# Fitting a nanobody to a lysine-rich site on a phage protein

A site that mixes lysines with exposed hydrophobic side chains asks a binder to cover greasy surface without stranding charges away from water. The target here, a phage protein from Bacillota, posed that problem. All structures and binding outcomes were computed, and none was measured.

Target sequence: MMNINDFILSFAKAIKADSFFENIKIIKPYPNVSFAGEIKHTIVTIGLGEVDVLPEQLGDTSKYASIKINADIYVPKDKPDFANEVLVNICRVSQKFNFIGIKAEPISYSKYVKGYVLKCVLNINANVDFGGESGE

Starting nanobody: QVQLVESGGGLVQAGGSLRLSCAASGITDDDYSMGWYRQAPGKERELVAGIIIDVDFAYYADSVKGRFTISRDNAKNTVYLQMNSLKPEDTAVYYCAAAEDFEEDDTYWGQGTQVTVSS

The two are predicted to dock like this:
Amino acid sequence: MMNINDFILSFAKAIKADSFFENIKIIKPYPNVSFAGEIKHTIVTIGLGEVDVLPEQLGDTSKYASIKINADIYVPKDKPDFANEVLVNICRVSQKFNFIGIKAEPISYSKYVKGYVLKCVLNINANVDFGGESGE
Amino acid sequence: QVQLVESGGGLVQAGGSLRLSCAASGITDDDYSMGWYRQAPGKERELVAGIIIDVDFAYYADSVKGRFTISRDNAKNTVYLQMNSLKPEDTAVYYCAAAEDFEEDDTYWGQGTQVTVSS
Repeated sequence: MMNINDFILSFAKAIKADSFFENIKIIKPYPNVSFAGEIKHTIVTIGLGEVDVLPEQLGDTSKYASIKINADIYVPKDKPDFANEVLVNICRVSQKFNFIGIKAEPISYSKYVKGYVLKCVLNINANVDFGGESGE
Repeated sequence: QVQLVESGGGLVQAGGSLRLSCAASGITDDDYSMGWYRQAPGKERELVAGIIIDVDFAYYADSVKGRFTISRDNAKNTVYLQMNSLKPEDTAVYYCAAAEDFEEDDTYWGQGTQVTVSS
């Protein structure tokens, strides 16, 4: 049984603890905001993406779900190819988890951060505890 | 223990400027963000601007982007919010906040400082 928030925290902690990520900032995405100014350091955001839940019978507190985790990689403009290296290392650390797939979009330039962005989505299927009454 | 102290609020005419300050103490790691939230009467508290301390990188709510600038002074462990081109809808209590990365979910809050923009 999975708690989605605890899973995301565990994955982010595993990334942050890996020696490759020692000088890479790992943060939560912030809703309804945008980055401003030129990034000077590599940043990875890790947060919940799309969740697909099958309807279950009334009264069930857990459901089978397809869960996507967004790992967006931001690199300074003078190091576009470093985004690929970050992706490879995200994939390597993700092997400690039961992801069934990882999909990355092509690297693109962002005028808002004056740097490059690689959007990565990691997919896992699990029975999820969406919060029950007693006994969680 | 983390303590955040705001200052710099007040009354200002529309189109005017204010500079808020937040002095922080008791934060021992560089793995944190500081920022400003605001709460207008009858509304929920909303993020205004933040800065990721160890990489010195700022982010803004769309409603204030281009008018507000967040910055810091590491020598004084202080974060500033420069508010230009103020509008009556910017009227709110502004709170300094600090949050650590994924290891803790708790946000530390300052006492708040009133900003009032008259038309």

Numbering is sequential along each chain, not by an antibody scheme. Each mutant was made from and compared with the reference, the best design up to that point.

## The surface around target Tyr30

In silico, D30V/Y59K lowered affinity. Binder Tyr59 had rested against target Tyr30 and Phe35, while binder Asp30 only grazed target Lys25. The mutant could not be placed reliably, so lost aromatic packing was only a possible cause.

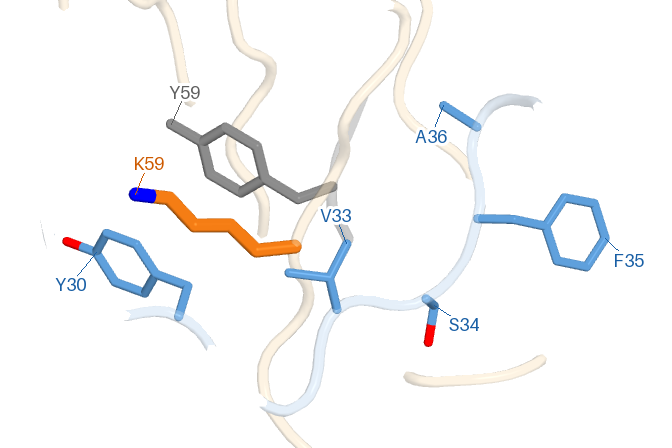
Y59K near target Tyr30 and Phe35, with the old side chain gray, the new one orange and target residues blue. Each close-up shows one of several predicted models, with close polar atoms joined by dashes; the discussion ignores those that don't recur across predictions.

S33R/F102L was predicted to enhance affinity and became the reference. Binder Arg33 lay against target Tyr30 and hydrogen-bonded to it, where serine had scarcely reached. Binder Leu102 covered less than phenylalanine but kept target Ala12, Ile26 and Ile27. Either change could have supplied the gain.

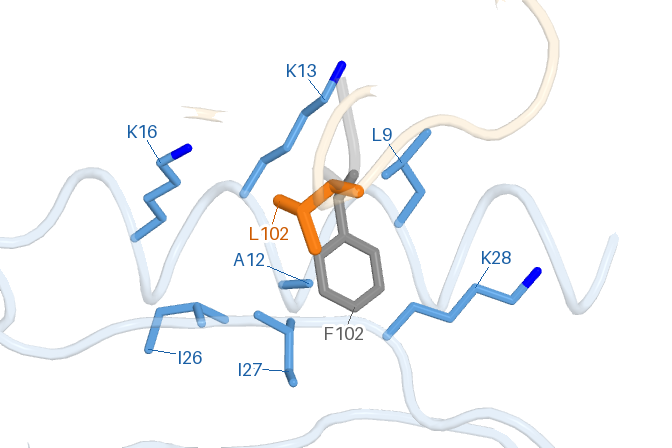
F102L beside target Ala12, Ile26 and Ile27.

## CDR2 and the loop after target Phe35

Predicted binding after R33S/F57I was about unchanged, and the reference stayed. Binder Ser33 gave up the bond to target Tyr30, and binder Ile57 kept only target Phe35, Gly37 and Ile39 from the ring's broader footprint. These losses did not explain the neutral result.

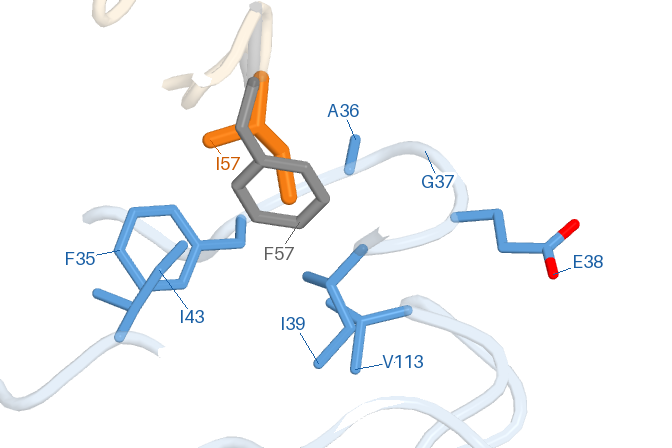
F57I among target Phe35, Gly37 and Ile39.

In silico, D54E/F57Q raised affinity greatly, and both changes were carried forward. Binder Glu54 preserved the salt bridge to target Lys25. Binder Gln57 still touched target Phe35, Ile39 and Ile43, and added hydrogen bonds to the backbone of Ala36 and Gly37. An amide can satisfy exposed peptide groups as a phenyl ring cannot, which plausibly helped, although it was not tested alone.

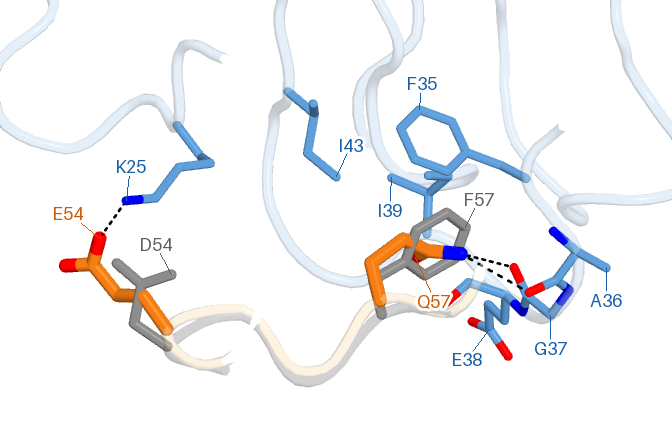
F57Q and D54E with target Lys25, Phe35, Ala36 and Gly37.

## CDR3, CDR1 and the target lysines

D101Y/L102F was modelled as strongly affinity-reducing. Binder Tyr101 reached target Ala12 and Lys16 but forfeited aspartate's salt bridge to Lys25. Binder Phe102 regained target Leu9, Lys28 and Ile46, while packing by CDR2 thinned. The extra aromatic surface apparently did not repay those losses.

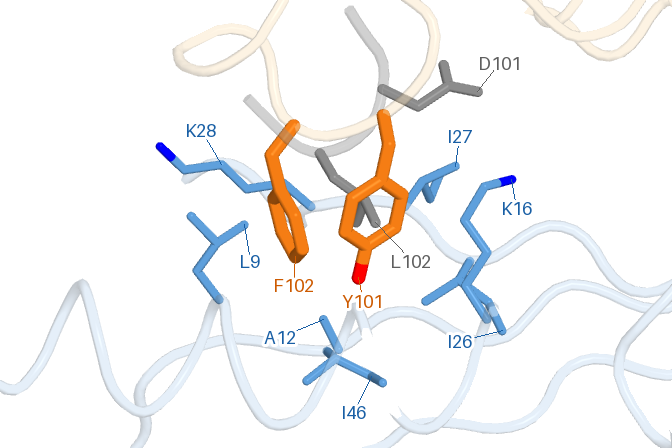
L102F and D101Y against target Leu9, Ala12, Lys16 and Ile27.

Computed binding after D101A/E104G fell sharply. The binder lost the salt bridges from Asp101 to target Lys25 and from Glu104 to target Lys28, and the small replacements made little contact. Pairing these lysines with acids therefore seemed important.

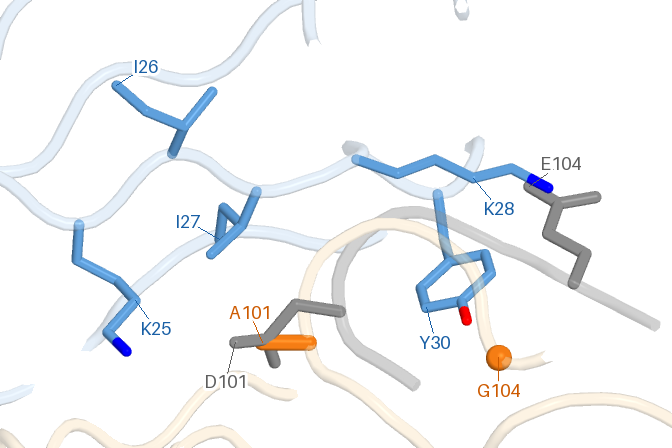
D101A and E104G near target Lys25 and Lys28.

In silico, D31A/R33P lowered affinity greatly. Binder Asp31 had bridged target Lys16 and Lys25, and binder Arg33 had bonded to the backbone of target Lys28. Neither replacement offered that chemistry, and proline may have distorted CDR1, but no trustworthy complex emerged to show it.

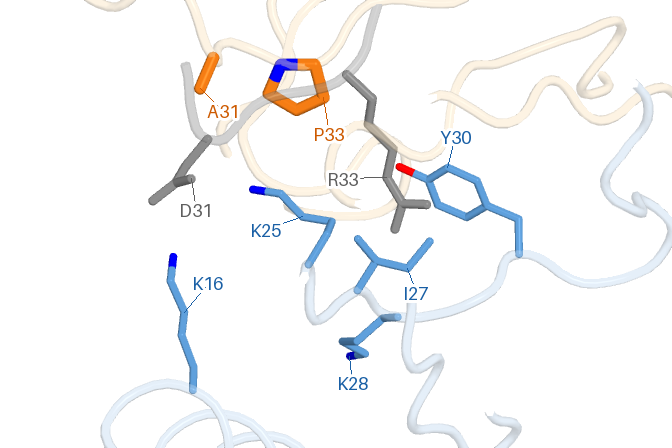
R33P and D31A laid onto the reference pose, near target Lys16, Lys25, Lys28 and Tyr30.

## Across the CDR2 edge and the hydrophobic patch

V55I/A58V was predicted to be roughly affinity-neutral and was not kept. Binder Ile55 met target Lys25, His41 and Ile43, just as valine had. Binder Val58 added some packing against target Ala36 and retained their main-chain hydrogen bond, which needs no particular side chain.

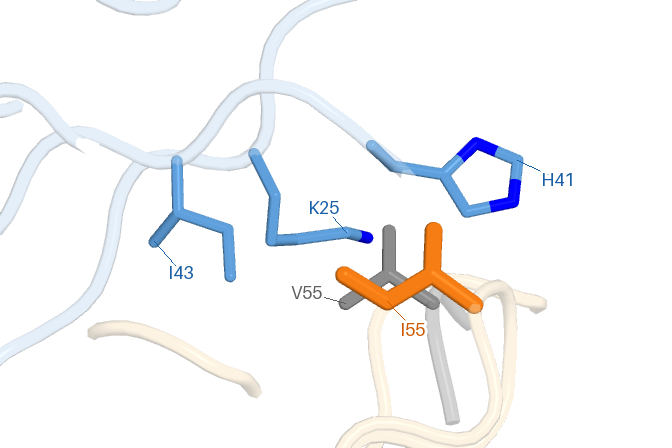
V55I beside target Lys25, His41 and Ile43.

Modelled binding after D101W/L102F was much weaker. Binder Trp101 spread over target Ala12, Lys13, Lys16 and Ile26, and binder Phe102 widened its footprint. As with tyrosine at 101, however, the bridge to target Lys25 vanished and binder Tyr59 left target Tyr30, suggesting that the paired rings unsettled the wider interface.

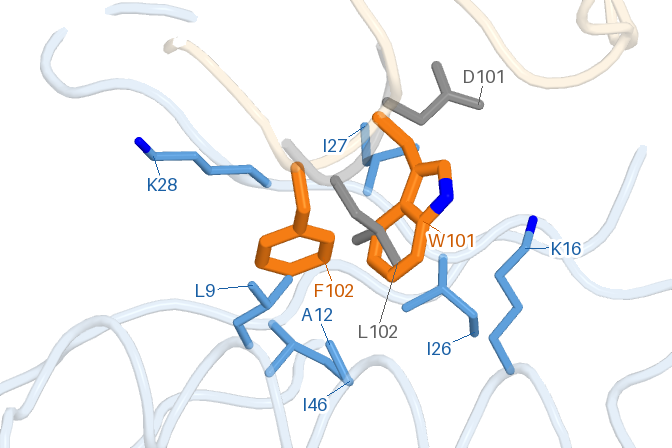
L102F and D101W against target Ala12, Lys16 and Ile26.

In silico, R33H/E104I weakened binding. Binder His33 touched and hydrogen-bonded to target Tyr30 but lacked arginine's bond to the Lys28 backbone. Binder Ile104 could not pair with that lysine's charge, so the cost may have come from loosening both holds on one residue.

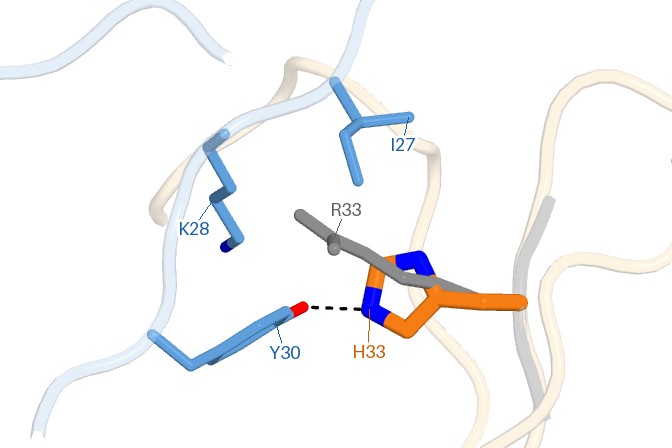
R33H near target Ile27, Lys28 and Tyr30.

The prediction for D31T/E104F was reduced affinity. Binder Thr31 let go of target Lys16 and Lys25, and binder Phe104 leaned on target Lys28 in place of a salt bridge. Binder Glu103 also lost its bridge to target Lys13. Nonpolar contact seemed a poor substitute for charge pairing.

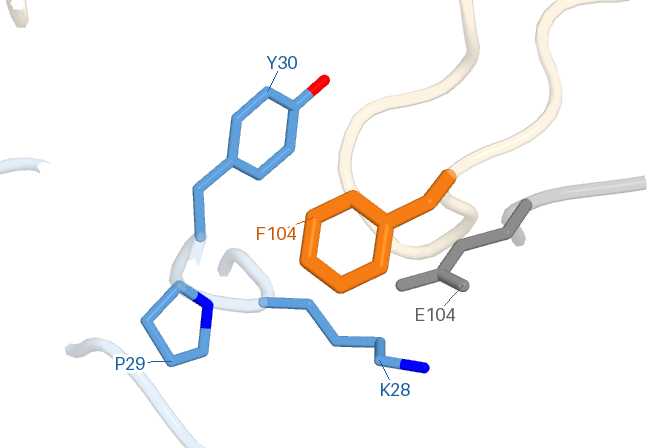
E104F beside target Lys28, Pro29 and Tyr30.

Expected binding after R33M/L102V dropped steeply. Binder Met33 lost arginine's contacts with target Lys28 and Tyr30. Binder Val102 only brushed the hydrophobic patch around target Ile26 and Ile27, probably being too short to fill leucine's place.

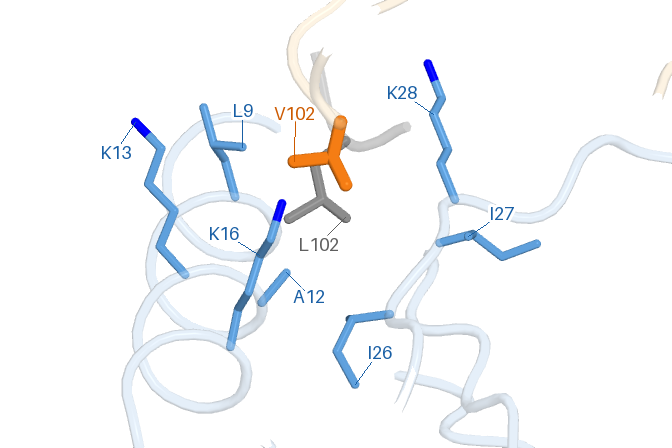
L102V facing target Leu9, Ala12, Ile26 and Ile27.

In silico, E54Y/Y59W cut affinity severely. Binder Tyr54 abandoned target Lys25 and found no lasting partner. Binder Trp59 touched more target surface than tyrosine, but its neighbour Tyr60 lost a main-chain bond to target Ser34, perhaps because the larger ring pried the backbones apart.

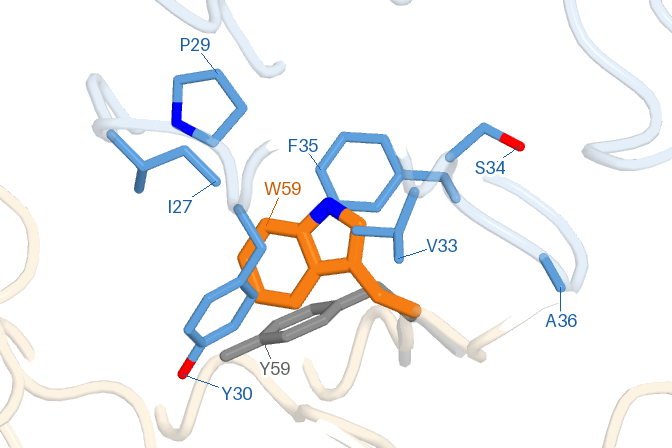
Y59W among target Ile27, Tyr30, Ser34 and Phe35.

## The loops around target Lys25 and Lys28

D31G/L102I was computed to be affinity-reducing. Binder Ile102 met the same target residues as leucine, whereas binder Gly31 lost the bridges to target Lys16 and Lys25. The contacts pointed to the missing acid, though isoleucine's different shape could also have mattered.

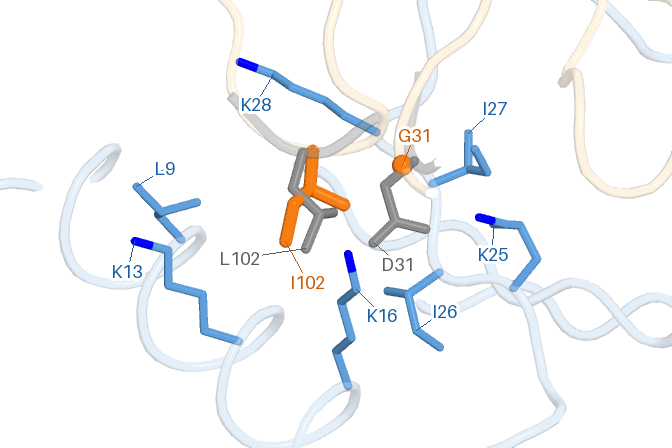
L102I and D31G with target Lys16, Lys25, Ile26 and Ile27.

Predicted binding after E54D/D105G improved, making this mutant the reference. Binder Asp54 kept the bridge to target Lys25, and position 105 had no stable contact before or after. Binder Glu103, however, moved from target Lys13 to a salt bridge with Lys28 and a hydrogen bond with Tyr30. Glycine may have let CDR3 settle differently.

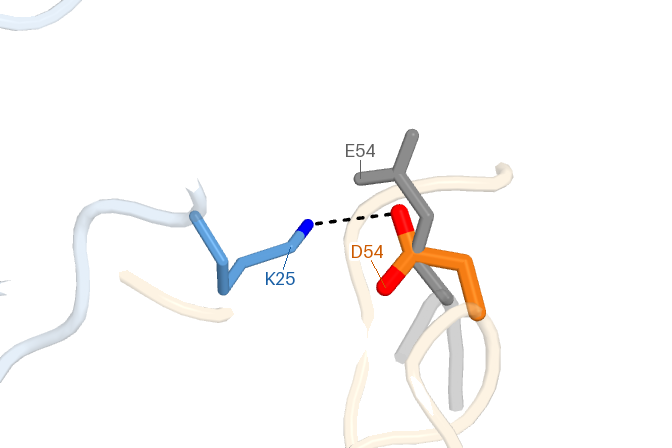
E54D beside target Lys25.

In silico, R33E/L102M lowered affinity greatly. Binder Glu33 lost arginine's hydrogen bonds to target Lys28 and Tyr30, and binder Met102 no longer covered target Leu9 or Ile27. Binder Glu103 also parted from target Lys28, possibly repelled by the new acid.

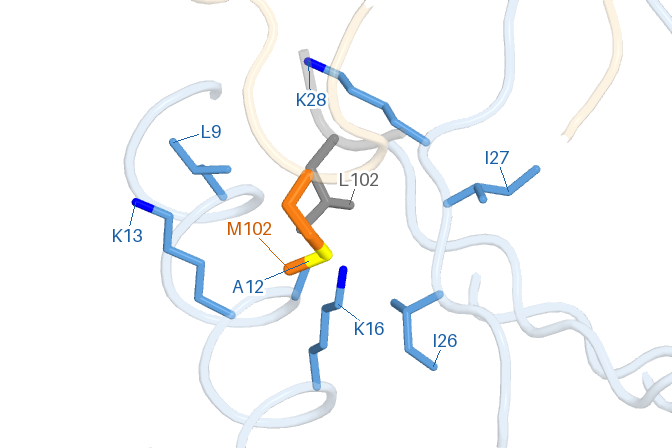
L102M near target Leu9, Ala12, Ile26 and Ile27.

## The whole interface

The best design carried S33R/F57Q/F102L/D105G, with position 54 back at aspartate. It was predicted to bind far better than the start, through a confidently modelled interface.

Final nanobody: QVQLVESGGGLVQAGGSLRLSCAASGITDDDYRMGWYRQAPGKERELVAGIIIDVDQAYYADSVKGRFTISRDNAKNTVYLQMNSLKPEDTAVYYCAAAEDLEEGDTYWGQGTQVTVSS

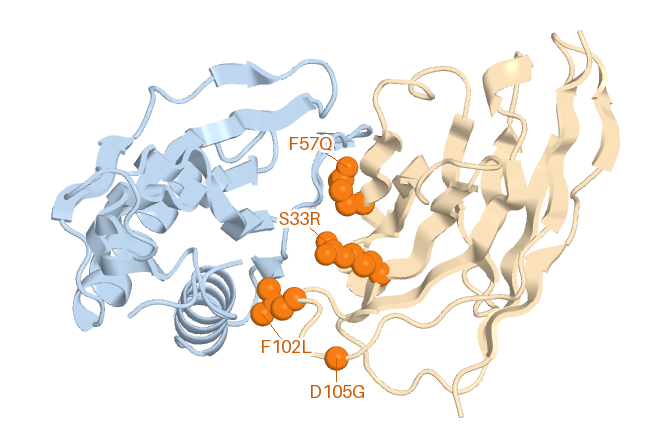
The final complex, with the target pale blue, the binder pale orange and side chains that differ from the start as orange spheres.

Because changes came in pairs, preferences at single positions remained inferences. The predictions favored binder acids at 31, 54 and 101 around target Lys25, with Asp31 also reaching target Lys16, and at 103 and 104 for target Lys28 and Lys13. They favored binder Arg33 against target Tyr30 and the Lys28 backbone, binder Gln57 against the backbone of target Ala36 and Gly37, and a medium-sized leucine at 102 on the hydrophobic patch. Binder Tyr59 covered target Tyr30 and Phe35 while sparing the main-chain bonds made by binder residues 58 and 60, and glycine seemed to suit the noncontacting position 105.

They disfavored mutants that traded lysine-paired acids for small or hydrophobic residues, put lysine or tryptophan at 59, or put proline, histidine, methionine or glutamate at 33. On this target, broader aromatic contact did not make up for lost salt bridges in the models.